# Interface edits in a minibinder against Kelch domain containing 3

The target was Kelch domain containing 3: MPRWTVHLEGGPRRVNHAAVAVGHQVFSFGGYCSGEDYETLRQIDVHVFNAVSLRWRKLPPSACIPSKVPYMRYGHTAVLIDDTIYIWGGRNDTEGACNVLYTFTPGNEQWATPRVSGQIPGARDGHSACVFEKTMLFLVDMSS

The starting minibinder was: MRVRLPDAEVTVLPRRDRGKLIVDVYVRVGRRVYAARAVLPIREMIPGEVILFPLAYRNRRGRPRGVAVEIMRV

Predicted complex (target, then binder):
Amino acid sequence: MPRWTVHLEGGPRRVNHAAVAVGHQVFSFGGYCSGEDYETLRQIDVHVFNAVSLRWRKLPPSACIPSKVPYMRYGHTAVLIDDTIYIWGGRNDTEGACNVLYTFTPGNEQWATPRVSGQIPGARDGHSACVFEKTMLFLVDMSS
Amino acid sequence: MRVRLPDAEVTVLPRRDRGKLIVDVYVRVGRRVYAARAVLPIREMIPGEVILFPLAYRNRRGRPRGVAVEIMRV
Repeated sequence: MPRWTVHLEGGPRRVNHAAVAVGHQVFSFGGYCSGEDYETLRQIDVHVFNAVSLRWRKLPPSACIPSKVPYMRYGHTAVLIDDTIYIWGGRNDTEGACNVLYTFTPGNEQWATPRVSGQIPGARDGHSACVFEKTMLFLVDMSS
Repeated sequence: MRVRLPDAEVTVLPRRDRGKLIVDVYVRVGRRVYAARAVLPIREMIPGEVILFPLAYRNRRGRPRGVAVEIMRV
């Protein structure tokens, strides 16, 4: 089996970002880089790696209503279910940890905030997630 | 899913059994293992509804701790 090695030259230089593969593209959302501005509530950065061309590009800011677009953050998770990327959690230095669910649709580059209900826990960052058959599972540390 | 916490290792194992979502959760603290199972009929799950499935354990110092699995079908 050939081994893929992704060189990040020209791509994001961050930790605690969330990345999701969709077809031949890898979408990277936000993440932490020392010295960057996480106090201003600017839109989350979206970088796309094309595995055919081997190039990164940064998406322009979305024209969606501001409340539908997550602000720049780190410590969030991203998972792909069908053709929709779900982004949960993370933190920004002004708003702190987040408990709003966001979706990003790669096909039309649109953001949304789907309705969530039930036992919605407090905002958090640094959590782990997996997906099983259209079901998202997030591990939460409930200490104290 | 396998997650290392400061004082525990957590394993989350989802599977489907005849229209039920089975979620096994194990918390290892040294030689001790705490286990719980959620059994969720898929037809009764409401898309977008978060279900919180907690599991309590004690760390190596005997202090009470907890984890939970947030489960949401889309």

All structures and effects on binding described here were computed, and should be read as plausible estimates rather than measurements.

## The first and sixth strands

The first mutant, V3H/G66Q, was predicted to be highly beneficial for binding and became the working design. H3 kept valine's contacts with target S128 and L139 and reached H127. Q66 retained the backbone hydrogen bond to target M142, added packing against it, and bonded through its backbone to S143. Glutamine suits a strand better than glycine and may have steadied this pairing, although neither edit was tested alone.

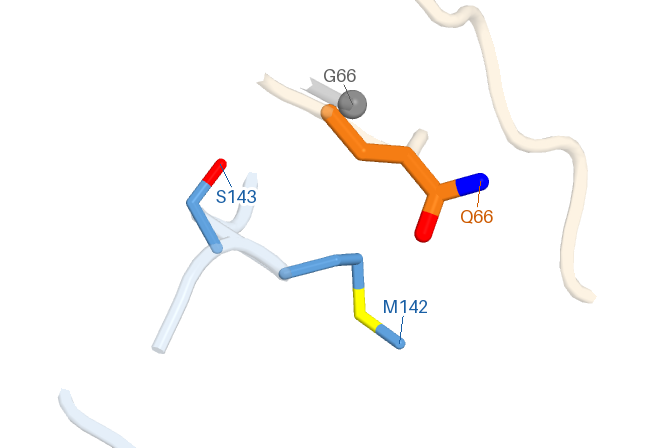
G66Q beside target M142 and S143, with the old side chain gray, the new one orange and target residues blue. These views use one predicted model apiece and draw its polar contacts as dashes; the text follows the consensus of the predictions, so the two can differ.

Predicted affinity after V12I/P14A/E70Y was essentially unchanged, and the edits were set aside. Y70 exchanged a salt bridge with target R124 for packing against Q119, I120 and F138. I12 reached target L139, while A14 lost L137. Gains and losses may have balanced.

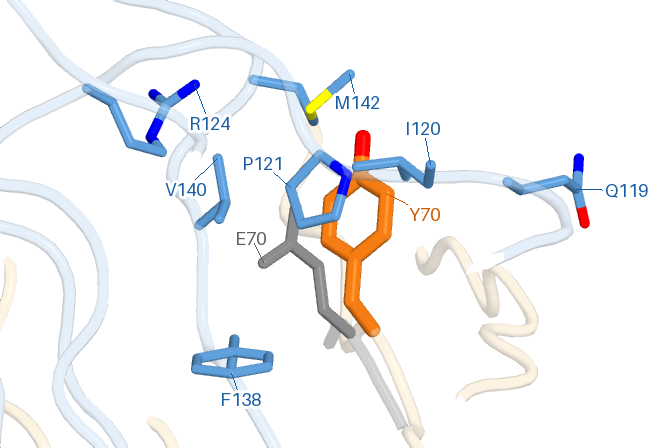
E70Y among target Q119, I120, P121, R124 and F138.

With V69Y/R73G, the modelled interface was likely far worse than that of the working design. V69 had rested on target L137, and R73 had hydrogen-bonded to target T135 and the E133 backbone. The mutant could not be placed reliably, so crowding by tyrosine and loosening by glycine remained conjectures.

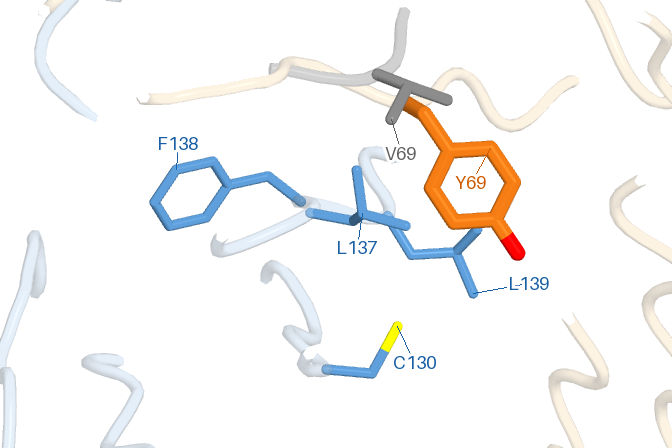
V69Y near target C130, L137, F138 and L139.

The computed effect of R16F/L52F/V67Y on binding was strongly negative. Aromatic rings replaced R16, which had formed a salt bridge with target E133, L52, which had lain against target Q119 and P121, and V67, which had met target L139. No dependable complex emerged to show which ring was poorly accommodated.

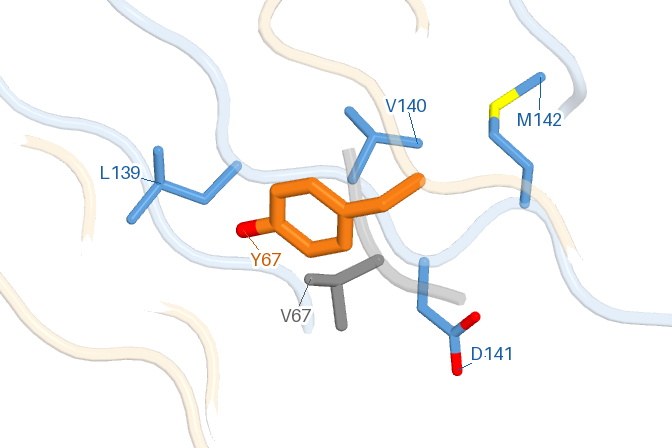
V67Y alongside target L139, V140, D141 and M142.

For binding, H3V/E49R/Q66A was expected to be detrimental. V3 gave up target H127, and A66 kept its backbone bonds but no longer packed against target M142. Binder position 49 only grazed the target with either charge. The lost packing suggested that backbone pairing was not the whole of the earlier gain.

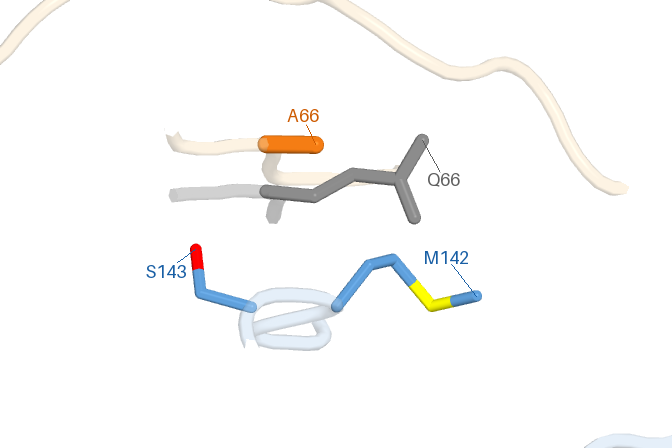
Q66A next to target M142 and S143.

## The C-terminal segment and the fifth strand

After I71W/M72V, predicted affinity was sharply reduced. I71 had made only glancing contacts, whereas M72 had reached target L101, V116 and M136. A short valine might fail to span that hydrophobic patch, but the mutant's placement was uncertain, and the bulky tryptophan could also have been responsible.

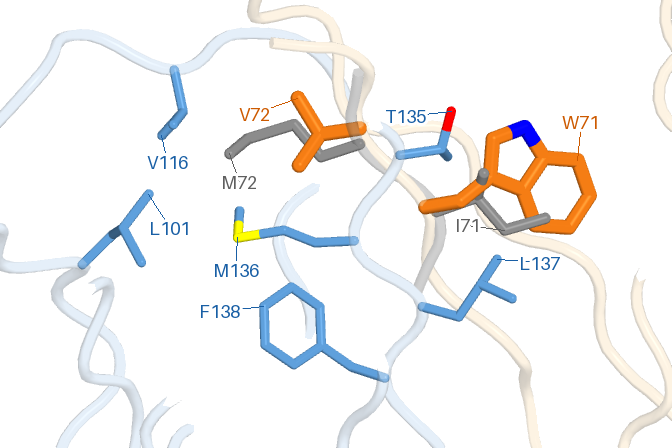
I71W/M72V with target L101, V116, M136 and L137.

R15H/E70D/R73F gave a computed interface that was likely worse than the working design's. The shorter D70 kept its charge but lost the salt bridge to target R124. F73 leaned on target K134 and could not reproduce arginine's hydrogen bonds to E133 and T135. H15 remained peripheral, leaving the lost polar contacts as a plausible cause.

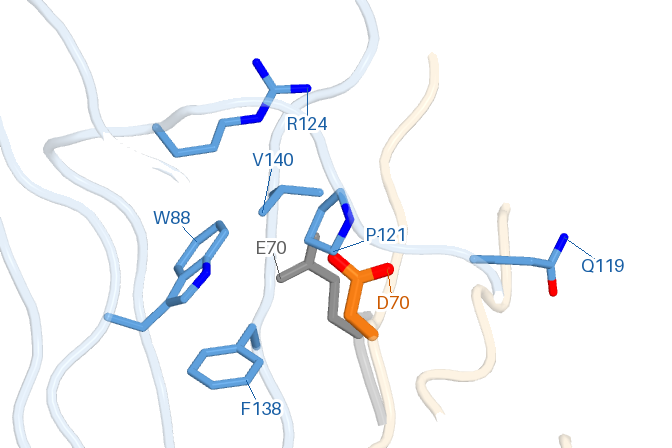
E70D near target P121, R124, F138 and V140.

L52E/A68L/R73M had a strongly negative effect on modelled binding. E52 still touched target Q119, but lost its hydrogen bond there and its packing against P121. L68 preserved alanine's contacts, while M73 forfeited arginine's hydrogen bonds. Binder Q66 also lost its bonds to target S143, so the damage could not be traced to one site.

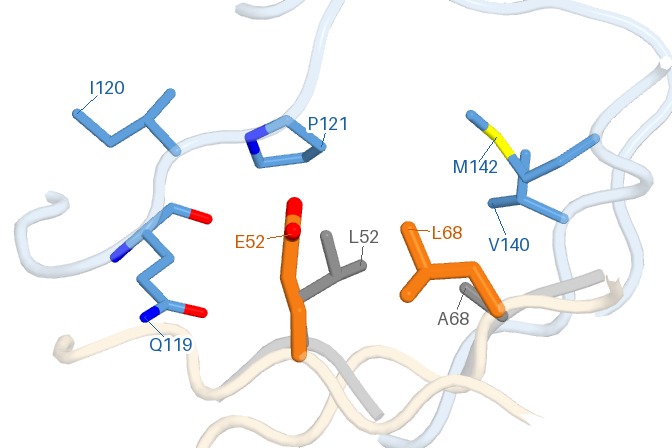
L52E/A68L with target Q119, P121, V140 and M142.

L5V/V74E was predicted to be very detrimental to binding. L5 had touched target H127, and V74 had nestled against target I81, Y86 and K134. Placing a carboxylate on that largely nonpolar surface was probably costly, though no reliable structure was obtained to support this.

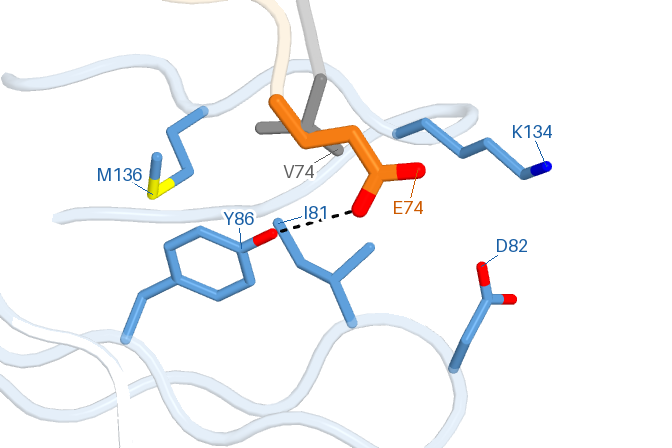
V74E among target I81, D82, Y86 and K134.

Computed affinity improved after I51S/Q66E/E70H, and this mutant became the working design. H70 gave up the salt bridge to target R124, but hydrogen-bonded to the Q119 backbone and packed against F138 as well as P121 and V140. E66 preserved glutamine's contacts, and S51 stayed marginal. Binder L5, V12 and I71 gained contacts with target D141, L139 and L137, respectively. Histidine's polar ring seemed well suited to its site, but its contribution was not isolated.

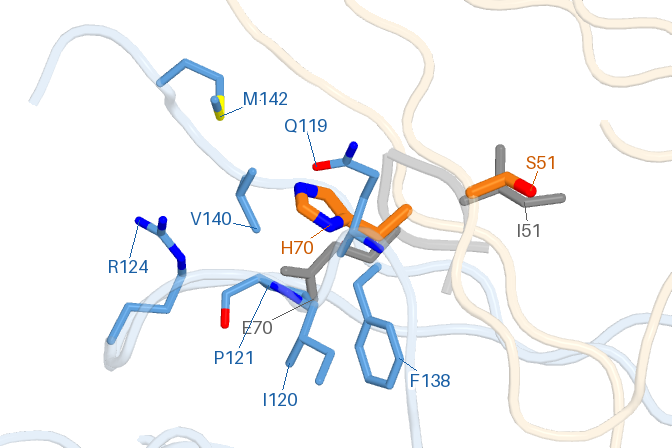
I51S/E70H with target Q119, P121, R124, F138 and V140.

The predicted interface of M1Q/I71V/M72V was likely far poorer than that of the new working design. Q1 kept target C130 but lost S128 and A129, while V71 added T135. V72 held its backbone bond, yet its side chain left target V116 and M136 for F138. Both mutants carrying M72V had thus fared badly, suggesting a need for length there.

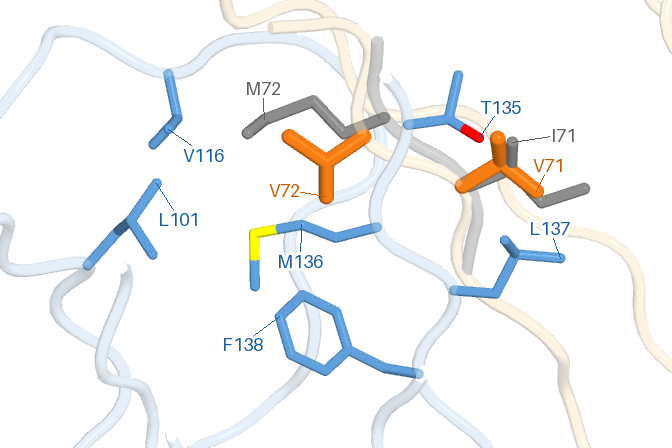
I71V/M72V beside target V116, T135, M136 and F138.

## The N-terminal strands and surrounding positions

The expected effect of H3V/L52E on binding was neutral, and the working design was retained. V3 lost target H127 and S128, keeping only L139. E52 gained a hydrogen bond through its backbone to target Q119, while binder H70 lost its own bond there. Unless the edits offset each other, neither H3 nor L52 was essential in this background.

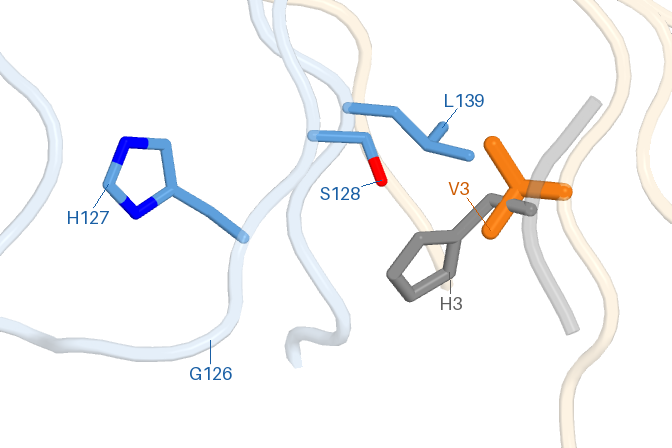
H3V near target G126, H127, S128 and L139.

M1Q/V74L was detrimental to predicted binding. Q1 again touched only target C130. L74 retained target I81 and Y86 and the backbone bond to K134, but no longer packed against that lysine. Binder H3, V12 and P14 also shed contacts. Either end of the chain could have caused the decline.

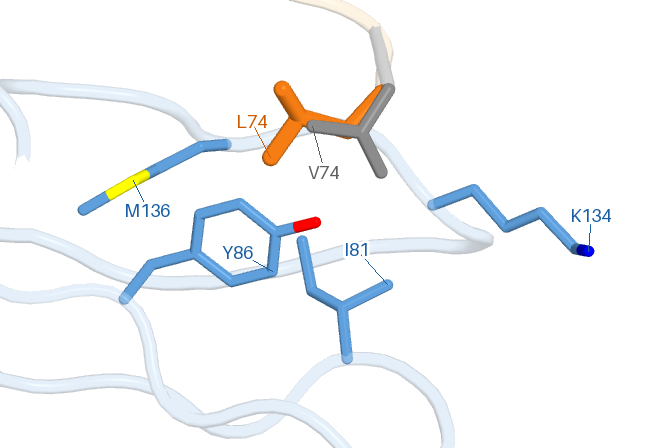
V74L among target I81, Y86, K134 and M136.

Modelled affinity was reduced after R16M/V69M. M16 still lay against target F132 and E133 but could not form the salt bridge. M69 extended from target L137 to L139, while binder V12 and P14 lost their contacts with that pair, perhaps because the longer side chain disturbed their packing.

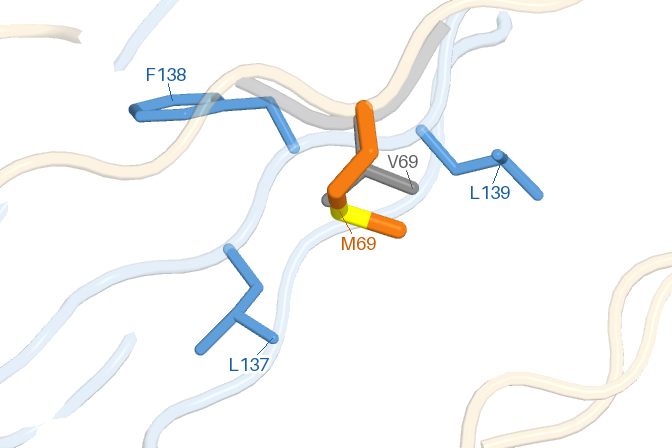
V69M alongside target L137, F138 and L139.

For Y34W/A36R/P41R, the computed interface was likely on a par with the working design's, and the edits were not kept. These fourth-strand positions made no persistent target contact before or after, which probably explained their tolerance of added bulk and charge.

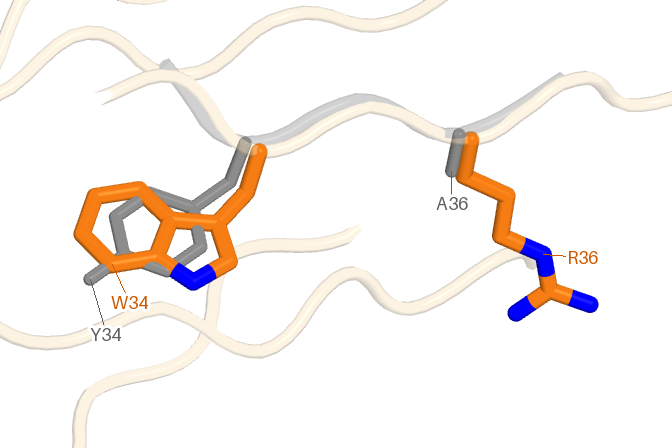
Y34W/A36R, with no target residue near enough to be drawn.

The effect of V10A/P14H/E66Y on binding was predicted to be strongly negative. A10 scarcely reached target L139, H14 kept F132 but lost L137, and Y66 maintained backbone pairing without packing against M142. Binder I71 and M72 lost packing too, consistent with a general thinning of hydrophobic contact.

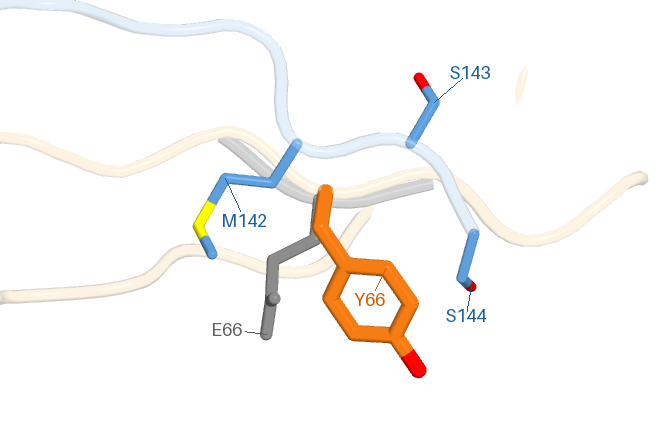
E66Y next to target M142, S143 and S144.

For binding, M1S/L5I/R16G was computed to be neutral, leaving the working design in place. S1 touched only target C130, I5 left D141, and G16 lost the E133 salt bridge and nearly all contact with F132. The contacts did not explain this tolerance, which cautioned against blaming earlier declines on binder positions 1 or 16 alone.

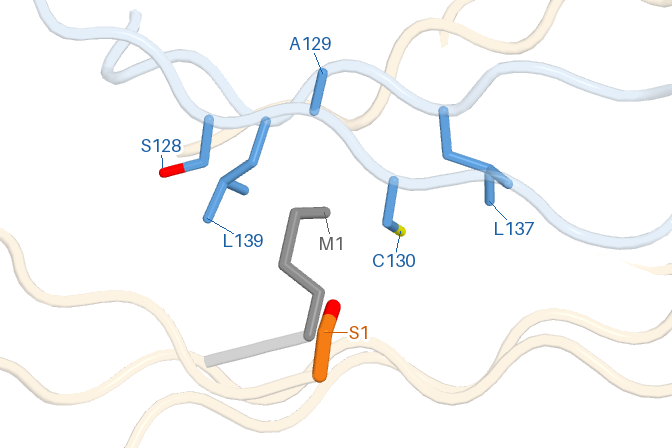
M1S near target S128, A129 and C130.

## The interface as a whole

The best design carried V3H/I51S/G66E/E70H and was predicted to bind far better than the starting minibinder, through a confidently modelled interface.

Its sequence was: MRHRLPDAEVTVLPRRDRGKLIVDVYVRVGRRVYAARAVLPIREMIPGEVSLFPLAYRNRRGRPREVAVHIMRV

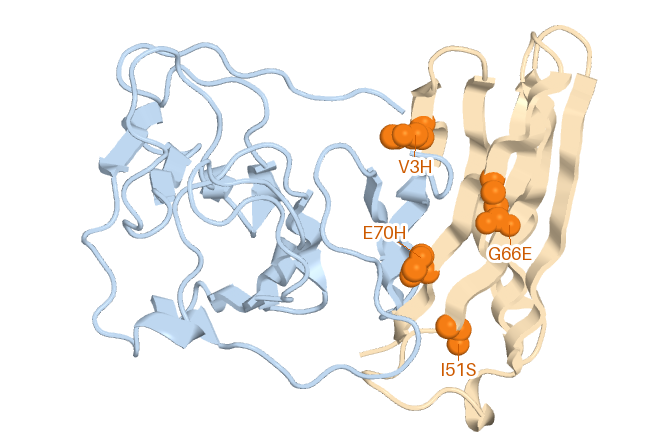
The final complex, with the target pale blue, the binder pale orange and side chains that differ from the start as orange spheres.

The predictions favored a binder that paired its backbone with the target from K134 to S143, through binder positions 66, 68, 70, 72 and 74. Binder G48 and V50 added backbone bonds around target S117 and Q119. Along the main pairing, the preferred designs had glutamine or glutamate at 66 against target M142, histidine at 70 between target Q119 and F138, a long methionine at 72 reaching target V116 and M136, and valine at 74 against target I81 and Y86. They also kept the hydrogen-bonding R73 and compact valines at 10, 67 and 69 over target L137 and L139.

The predictions disfavored mutants with added bulk at binder positions 67 or 69, valine at 72, no arginine at 73, glutamate or leucine at 74, aspartate at 70, or alanine or tyrosine at 66. Positions 1, 3, 5, 16 and 52 and the fourth strand tolerated at least some changes, and neither salt bridge appeared indispensable. Because every mutant combined several edits, each of these preferences remained an inference.